# Substitutions in a nanobody designed against a Paenibacillus cupin

The target is a cupin type-2 domain-containing protein from Paenibacillus.

Target sequence: MDIQHFSAGPHPHPYPNSPFTKKILFQEPGRVVFVLTFDPGQQLPVHKHPGACLYATLLEGAGTVYADGQGVEIAHGQAIRVSGEEEFSYRSREHSKSVLYVTLIQS

Starting nanobody, numbered sequentially along the chain: QVQLVESGGGLVQVGGSLRLSCVVSGSDFSGEDVGWYRQAPGKRREMVADIEALGGPIYAGSVKGRFTISRDNAKKTSYLQMNNVKPEDTGVYYCRLESRDDYWGQGTQVTVSS

The predicted pose of the binder on its target:
């Protein structure tokens, strides 16, 4: 059993000009589990994960998930699945931080 | 012991190009994400680009379209190609091996002159 700690609360943000913070929890061949933390209104820039699939759960806050430009609003407790062939991005709501728990699995 | 060594920094004229390298030893490398960060004098270190093992690249808005991040897993090396450089690109550039135990290089200076 391997337990990784992370905090969903405010942390000193070491890179204030970064669009988000990433904390790797587990890293294995063909899969990675990590947490993304967003200040209000911050955005994860558009990108793809070719050959993999993205699963994410919003642990805190609310924001908009974009898949190939189609936006869907999500709130805490909701989960998403995005194909690695889709362009993915996320924007935290203007008055809400976000904590996104992400698993990438290679197909 | 994990080590990251950046190289390729130096003086470059506005609008010019420069290629930075980050050689990683003591790690598998291929399963880990690599980030490039920069720090100007009197400012905090900021993310420039990230290349994921399973995706990306990801770019800060200030460099998107001008910089290109890449990796060569066989050489355990990440590259940052800097094109059309601007005075605000001046700073110390650091590579980061993004793993459970985060590792940083010592940095390489880039100075953009007019």
């Amino acid at each position: 059993m391997d337990i990784q700690h992370f905090s969903a609360g405010p942390h000193p943000h070491p890179y204030p000009n970064s669009p988000f913070t990433k904390k790797i929890l587990f890293q294995e061949p063909g899969r990675v589990v990590f947490v993304l933390t967003f200040d209000p209104g911050q955005q994860l820039p558009v990108h793809k994960h070719p050959g993999a699939c993205l699963y994410a759960t919003l642990l805190e806050g609310a924001g908009t998930v974009y898949a190939d430009g189609q936006g869907v609003e999500i709130a805490h407790g909701q989960a998403i699945r995005v194909s690695g062939e889709e362009e993915f991005s996320y924007r935290s709501r203007e008055h809400s931080k976000s904590v996104l728990y992400v698993t990438l699995i290679q197909s | 012991q994990v080590q990251l060594v950046e190289s390729g920094g130096g003086l470059v004229q506005v609008g010019g190009s420069l290629r930075l390298s980050c050689v990683v030893s003591g790690s598998d490398f291929s399963g880990e994400d690599v980030g490039w960060y920069r720090q100007a004098p009197g400012k905090r270190r900021e993310m420039v680009a990230d290349i994921e093992a399973l995706g990306g690249p990801i770019y800060a808005g200030s460099v998107k379209g001008r910089f290109t991040i890449s990796r060569d897993n066989a050489k355990k090396t990440s590259y940052l190609q800097m094109n059309n450089v601007k005075p605000e690109d001046t700073g110390v550039y650091y590579c980061r091996l993004e793993s459970r135990d985060d590792y940083w290089g010592q940095g390489t200076q880039v100075t953009v002159s007019s």

All structures and all effects on binding described here were predicted computationally, and none was measured.

## Trial 1: G56E

The binder with G56E, in CDR2, was predicted to underperform the current lead, at this point the starting design. G56 made a main-chain hydrogen bond with the backbone of K48, in a target loop. Glutamate kept that bond and added packing against target K48 and P50, so no lost contact explained the decline. The backbone here may need glycine's conformational freedom. The substitution was dropped.

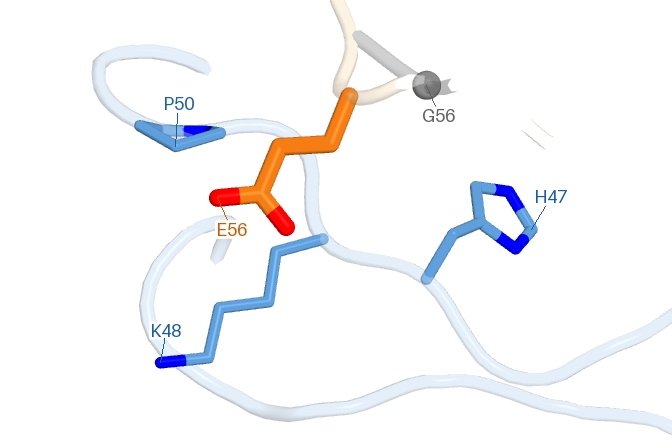
G56E beside target H47, K48 and P50, with the old side chain in gray, the new one in orange and target residues in blue. Only one of the repeated predictions is pictured each time, with dashes for its possible hydrogen bonds; a bond that most other predictions lack is treated as absent in the text.

## Trial 2: S99T

Predicted binding after S99T, in CDR3, was better than that of the current lead. Serine and threonine both only grazed target I24 and Q27, and the gains came elsewhere. Binder M47 packed against target F20, binder R96 hydrogen-bonded to the backbone of target K22, and binder R100 reached target I24. Threonine's β-branch may have steadied CDR3 while adding little bulk. S99T was carried forward.

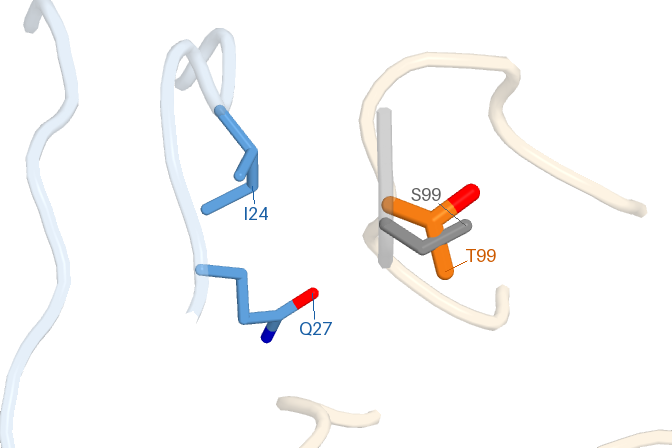
S99T with target I24 and Q27.

## Trial 3: G31I and R100P

In the variant combining G31I in CDR1 with R100P in CDR3, the modelled association was stronger than in the current lead. G31 had made a backbone hydrogen bond to target Q27, whereas isoleucine packed against target E28 and P29. Proline gave up arginine's salt bridge to target D2 and its packing on Q4 and L25, but preserved the backbone hydrogen bond to K23 and the contact with I24.

Elsewhere, binder E98 gained a backbone hydrogen bond to target Q27 and binder L54 packed against target Q106, while binder M47 lost a backbone hydrogen bond to target S18. Nonpolar packing and a stiffer CDR3 could both have helped, but their contributions could not be separated. Both substitutions were kept.

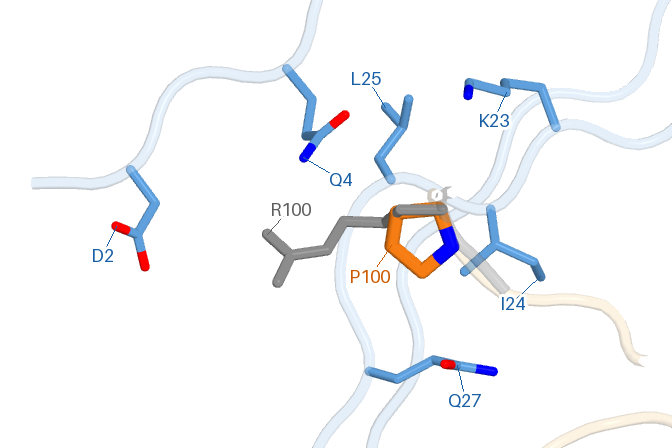
R100P with target D2, Q4, K23, I24, L25 and Q27.

## Trial 4: R96L

The binder with R96L, at the base of CDR3, was predicted to roughly match the current lead. Arginine had hydrogen-bonded to the backbone of target K22. Leucine, with no side-chain donor, made no persistent contact with the target, so that bond appeared dispensable. The lead retained R96.

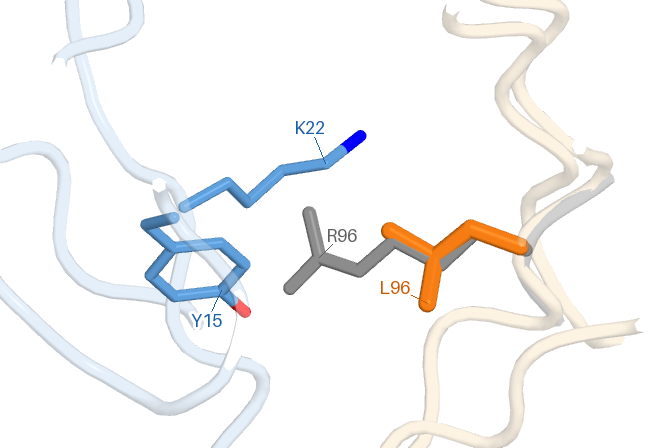
R96L with target Y15 and K22.

## Trial 5: D102L

Computed binding after D102L, in CDR3, was worse than that of the current lead. Neither aspartate nor leucine contacted the target consistently. Binder R96 lost its hydrogen bond to target K22, but trial 4 had shed that bond at no evident cost. The contacts therefore left the result unexplained, although a polar residue may better support the loop. D102 stayed.

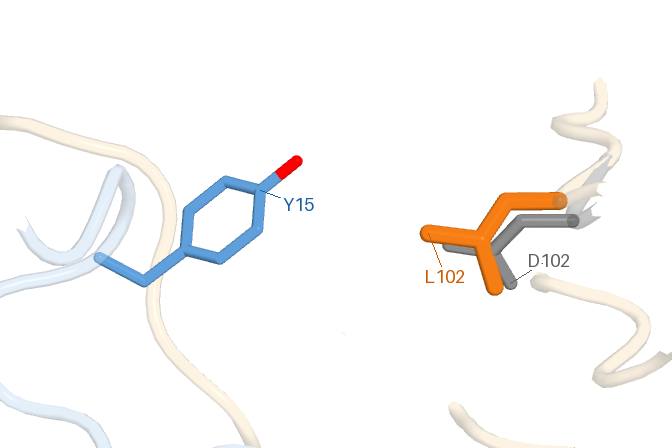
D102L with target Y15.

## Trial 6: L54Q and T99Y

With L54Q in CDR2 and T99Y in CDR3, the predicted interaction was far weaker than in the current lead, and no reliable bound arrangement emerged. L54 had nestled against target G30, R31, L104 and Q106, while T99 lay lightly against I24 and Q27. A polar amide in the leucine's place or a large ring in the threonine's could each have been disruptive. Neither was adopted.

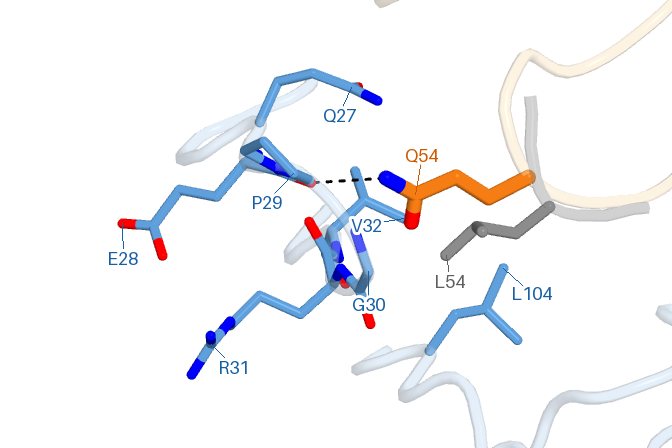
L54Q with target Q27 through V32 and L104.

## Trial 7: P100D

The binder with P100D was expected to bind less well than the current lead. Aspartate preserved the backbone hydrogen bond to target K23 and added a hydrogen bond to Q4, but lost proline's packing on I24. Binder R44 also picked up a contact with target P16. The new contacts apparently did not repay the loss of a rigid, nonpolar ring against the target strand, and proline remained.

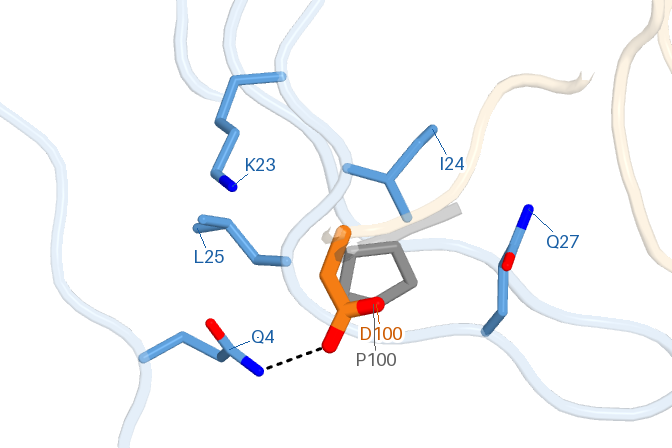
P100D with target Q4, K23, I24, L25 and Q27.

## Trial 8: E98Q

Predicted binding after E98Q, in CDR3, fell below that of the current lead. Glutamine kept the backbone hydrogen bond to target Q27 but, being neutral, lost the salt bridge to K22. Binder E52 paired with that lysine instead, and binder R96 lost its bond to the lysine's backbone. Binder I31 and E32 gained contacts with target Q27. These adjustments seemed insufficient to replace the original charge pair, and E98 was retained.

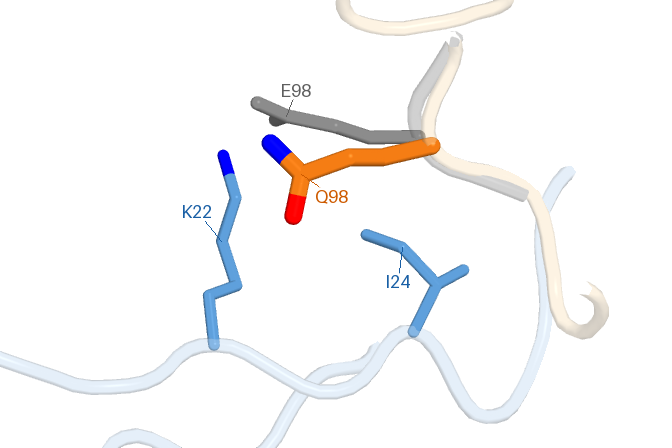
E98Q with target K22 and I24.

## Trial 9: E98W

In the E98W variant, the modelled association was about as strong as in the current lead. Tryptophan also forfeited the salt bridge and kept the backbone bond to target Q27, but unlike glutamine it packed against target K22 and I24. Binder E46 and M47 gained contacts with target N17 and S18, respectively, while the R96 hydrogen bond disappeared. Burying nonpolar surface plausibly compensated for the missing charge. The lead was unchanged.

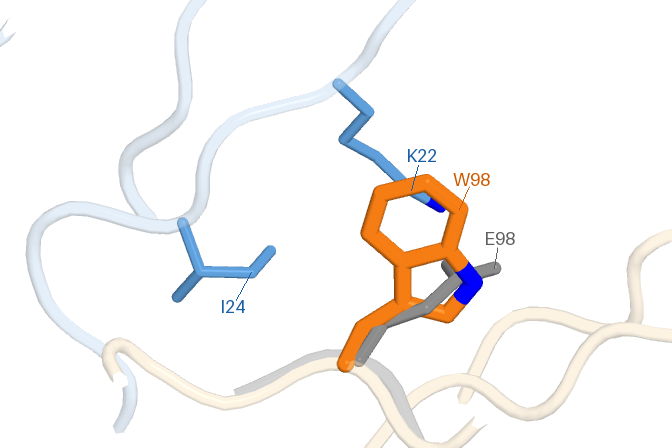
E98W with target K22 and I24.

## Trial 10: L54P and D102Y

The binder with L54P and D102Y was predicted to fall far short of the current lead and could not be placed confidently on the target. Proline may have distorted CDR2 and withdrawn leucine's packing around target R31 and L104. However, position 102 had already proved sensitive despite lacking a stable target contact, so tyrosine could have contributed. Both were discarded.

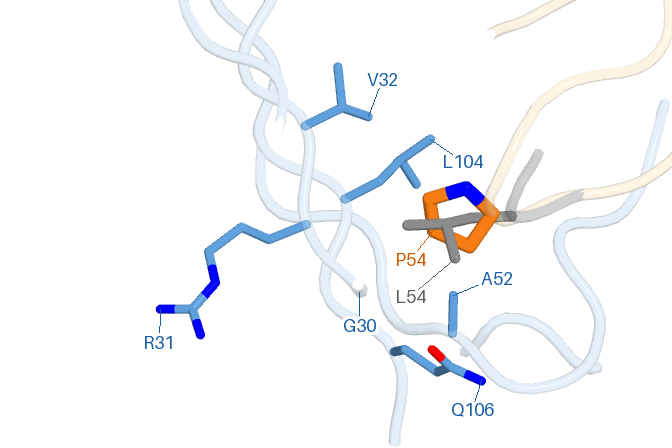
L54P with target G30, R31, V32, A52, L104 and Q106.

## Trial 11: T99Y

Computed binding after T99Y alone was much worse than that of the current lead. Where threonine had made only glancing contact, tyrosine packed along target I24, L25, F26 and Q27. Binder I31 and D33 also gained hydrogen bonds to target Q27, and D33 packed on I24. However, binder E98 lost both its salt bridge to K22 and its backbone bond to Q27, and the R96 hydrogen bond went too.

The ring probably pushed CDR3 out of its favorable seating. T99 stayed, and since tyrosine alone caused a large predicted loss, trial 6 said little about L54Q.

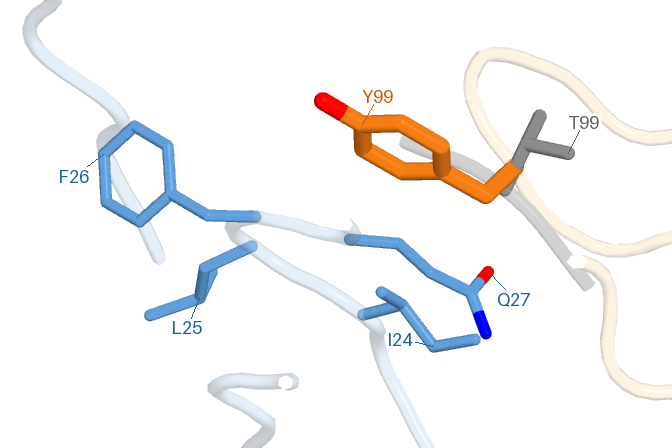
T99Y with target I24, L25, F26 and Q27.

## Trial 12: D33R

In the D33R variant, altered in CDR1, the predicted interaction was far weaker than in the current lead, with no dependable binding geometry. D33 had joined binder D50 and E98 in forming salt bridges to target K22. Arginine put a longer, positive side chain into this acidic cluster, probably crowding and repelling the lysine. Aspartate was kept.

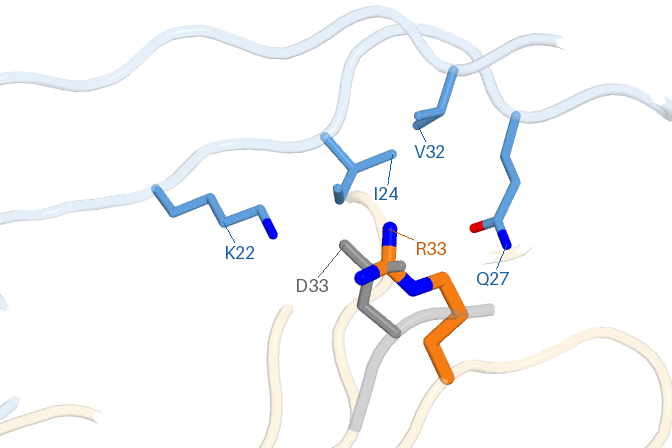
D33R with target K22, I24, Q27 and V32.

## Trial 13: E32R and L54G

The binder with E32R in CDR1 and L54G in CDR2 was predicted to underperform the current lead by a wide margin, and no convincing complex was obtained. E32 had only brushed target Q27, whereas L54 had packed against G30, R31, L104 and Q106. Removing the leucine side chain seemed the likelier cause, but the charge reversal was never tested separately. Neither was carried forward.

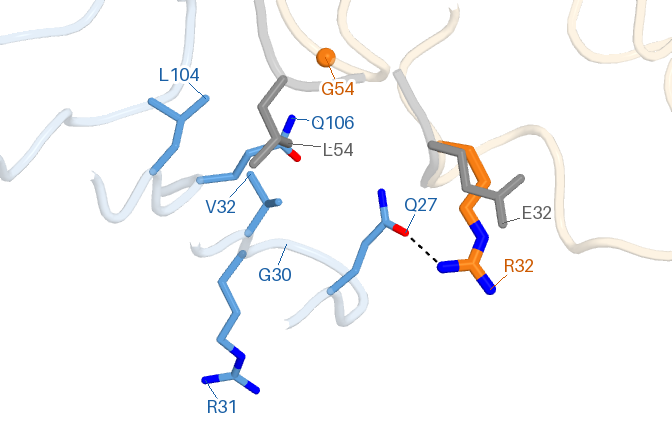
L54G and E32R with target Q27, G30, R31, V32, L104 and Q106.

## Trial 14: G56R

Predicted binding after G56R was far worse than that of the current lead, and the nanobody found no well-defined position on the target. Glycine had lain close enough to target K48 for their backbones to hydrogen-bond. Repulsion from that lysine was possible, but glutamate had also been unfavorable here, pointing more toward bulk or backbone geometry. G56 remained.

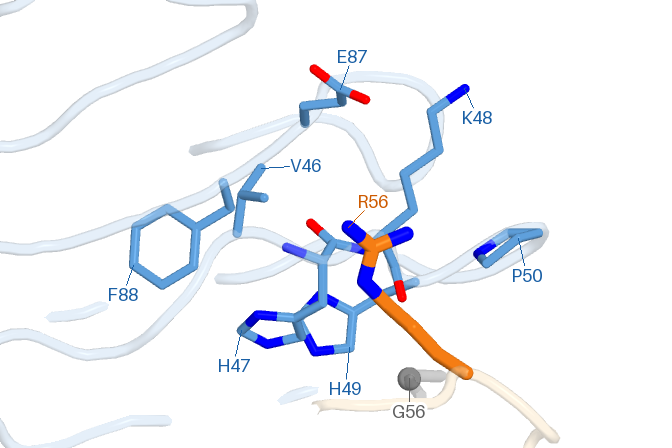
G56R, overlaid on the earlier design's pose, with target V46 through P50, E87 and F88.

## Trial 15: I31W

In the I31W variant, the computed affinity was comparable to that of the current lead. Isoleucine had packed against target E28 and P29. Tryptophan covered P29, G30 and Q106 and made a backbone hydrogen bond to Q27. Binder E32, R44 and M47 gained contacts with target Q27, P16 and S18, respectively. This position evidently had room for a large ring but drew no net benefit from it, so I31 stayed.

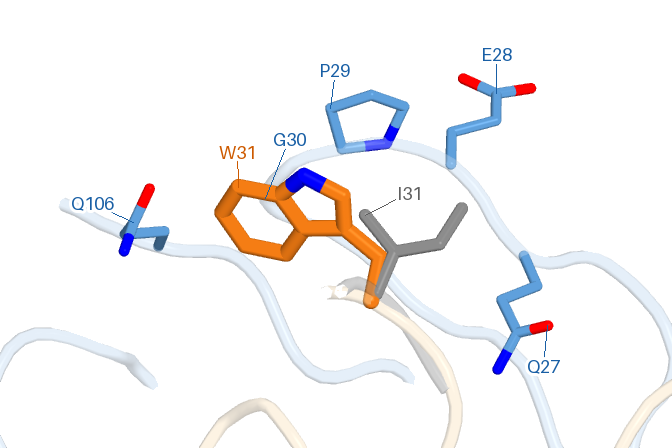
I31W with target Q27, E28, P29, G30 and Q106.

## Trial 16: G56V

The binder with G56V was expected to bind much less well than the current lead. Valine preserved the backbone hydrogen bond with target K48 and added packing on H47, K48 and P50. Binder E32, R44 and M47 gained the same contacts as in trial 15, so lost contacts did not account for the outcome. Acidic, basic and nonpolar replacements had now all fared worse, suggesting that CDR2 needed glycine's flexibility or small size. Glycine was retained.

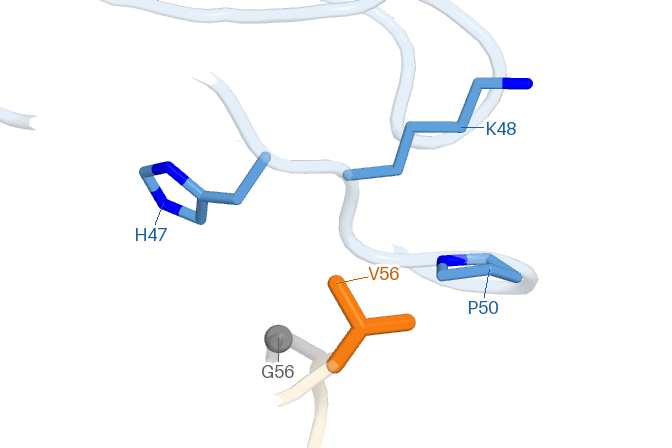
G56V with target H47, K48 and P50.

## Trial 17: D50G and T99I

Modelled binding after D50G in CDR2 and T99I in CDR3 was far poorer than that of the current lead, and no credible docking arrangement was found. Glycine removed the carboxylate that had paired with target K22. Isoleucine kept threonine's branching but replaced its hydroxyl with a larger nonpolar group near target I24 and Q27. Either change could have been responsible, and both were dropped.

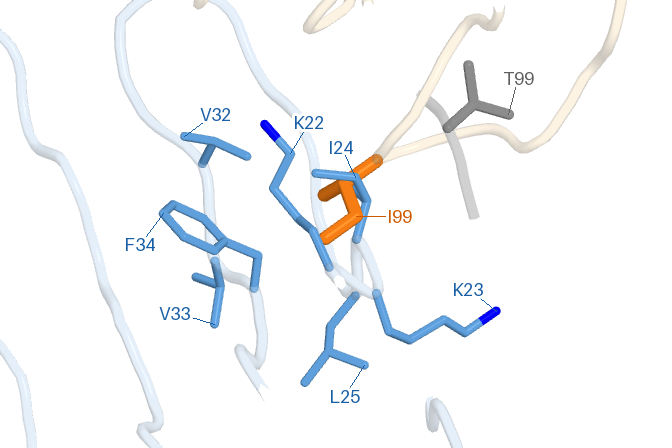
T99I, overlaid on the earlier design's pose, with target K22 through L25 and V32 through F34.

## Trial 18: L54I and D102N

With L54I and D102N, the predicted association was about as strong as in the current lead. Isoleucine reproduced leucine's packing against target G30, R31, L104 and Q106, and asparagine, like aspartate, made no lasting target contact. Preserving size and polarity at both positions was apparently tolerated, although offsetting effects could not be excluded. The lead was unchanged.

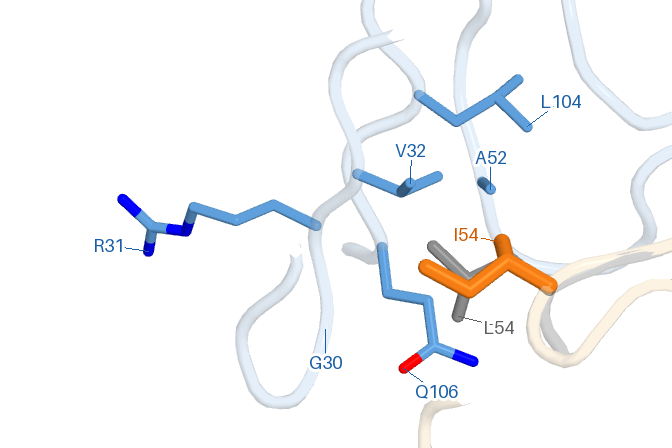
L54I with target G30, R31, V32, A52, L104 and Q106.

## The final design

The best design was the one from trial 3, carrying G31I, S99T and R100P. It was predicted to bind far better than the starting nanobody, with moderate confidence in the modelled interface.

Final sequence: QVQLVESGGGLVQVGGSLRLSCVVSGSDFSIEDVGWYRQAPGKRREMVADIEALGGPIYAGSVKGRFTISRDNAKKTSYLQMNNVKPEDTGVYYCRLETPDDYWGQGTQVTVSS

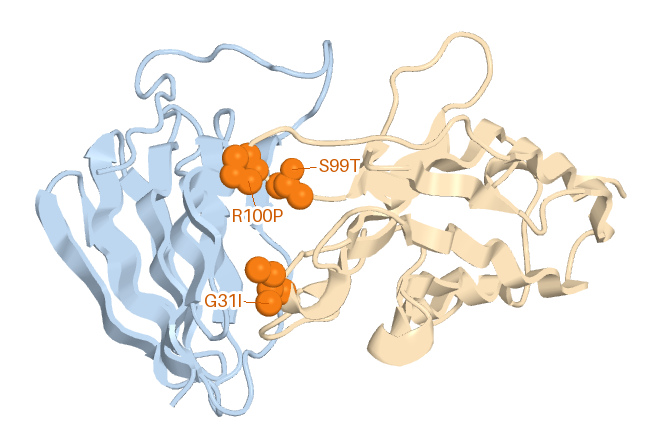
The final complex, with the target in pale blue, the binder in pale orange and the side chains changed from the start as orange spheres.

## What this target wants from a binder

The predictions favored an acidic cluster around target K22, supplied by binder D33, D50 and E98. Charge reversal at 33 was very costly, while D50 was never changed alone. At 98, glutamate or a broad aromatic ring served, but a neutral amide fell short.

Along the target strand from K23 to Q27, the models favored a compact CDR3, with threonine over serine or tyrosine at binder position 99 and proline over aspartate at 100. Isoleucine and tryptophan served equally at 31, against target P29. A branched aliphatic residue at 54 suited the patch formed by target G30, R31, L104 and Q106, though every replacement there came with a second substitution. Beside the target loop from P45 to P50, glycine was preferred at 56, flanked by the untested contacts of binder E52 with H49 and binder I58 with P45 and H47.

The predictions argued against side chains at 56, a bulky ring at 99, positive charge at 33 and leucine at 102. Additional contacts were a poor guide to predicted binding, and the favored design left room for close backbone approaches while keeping target K22 paired with acidic side chains.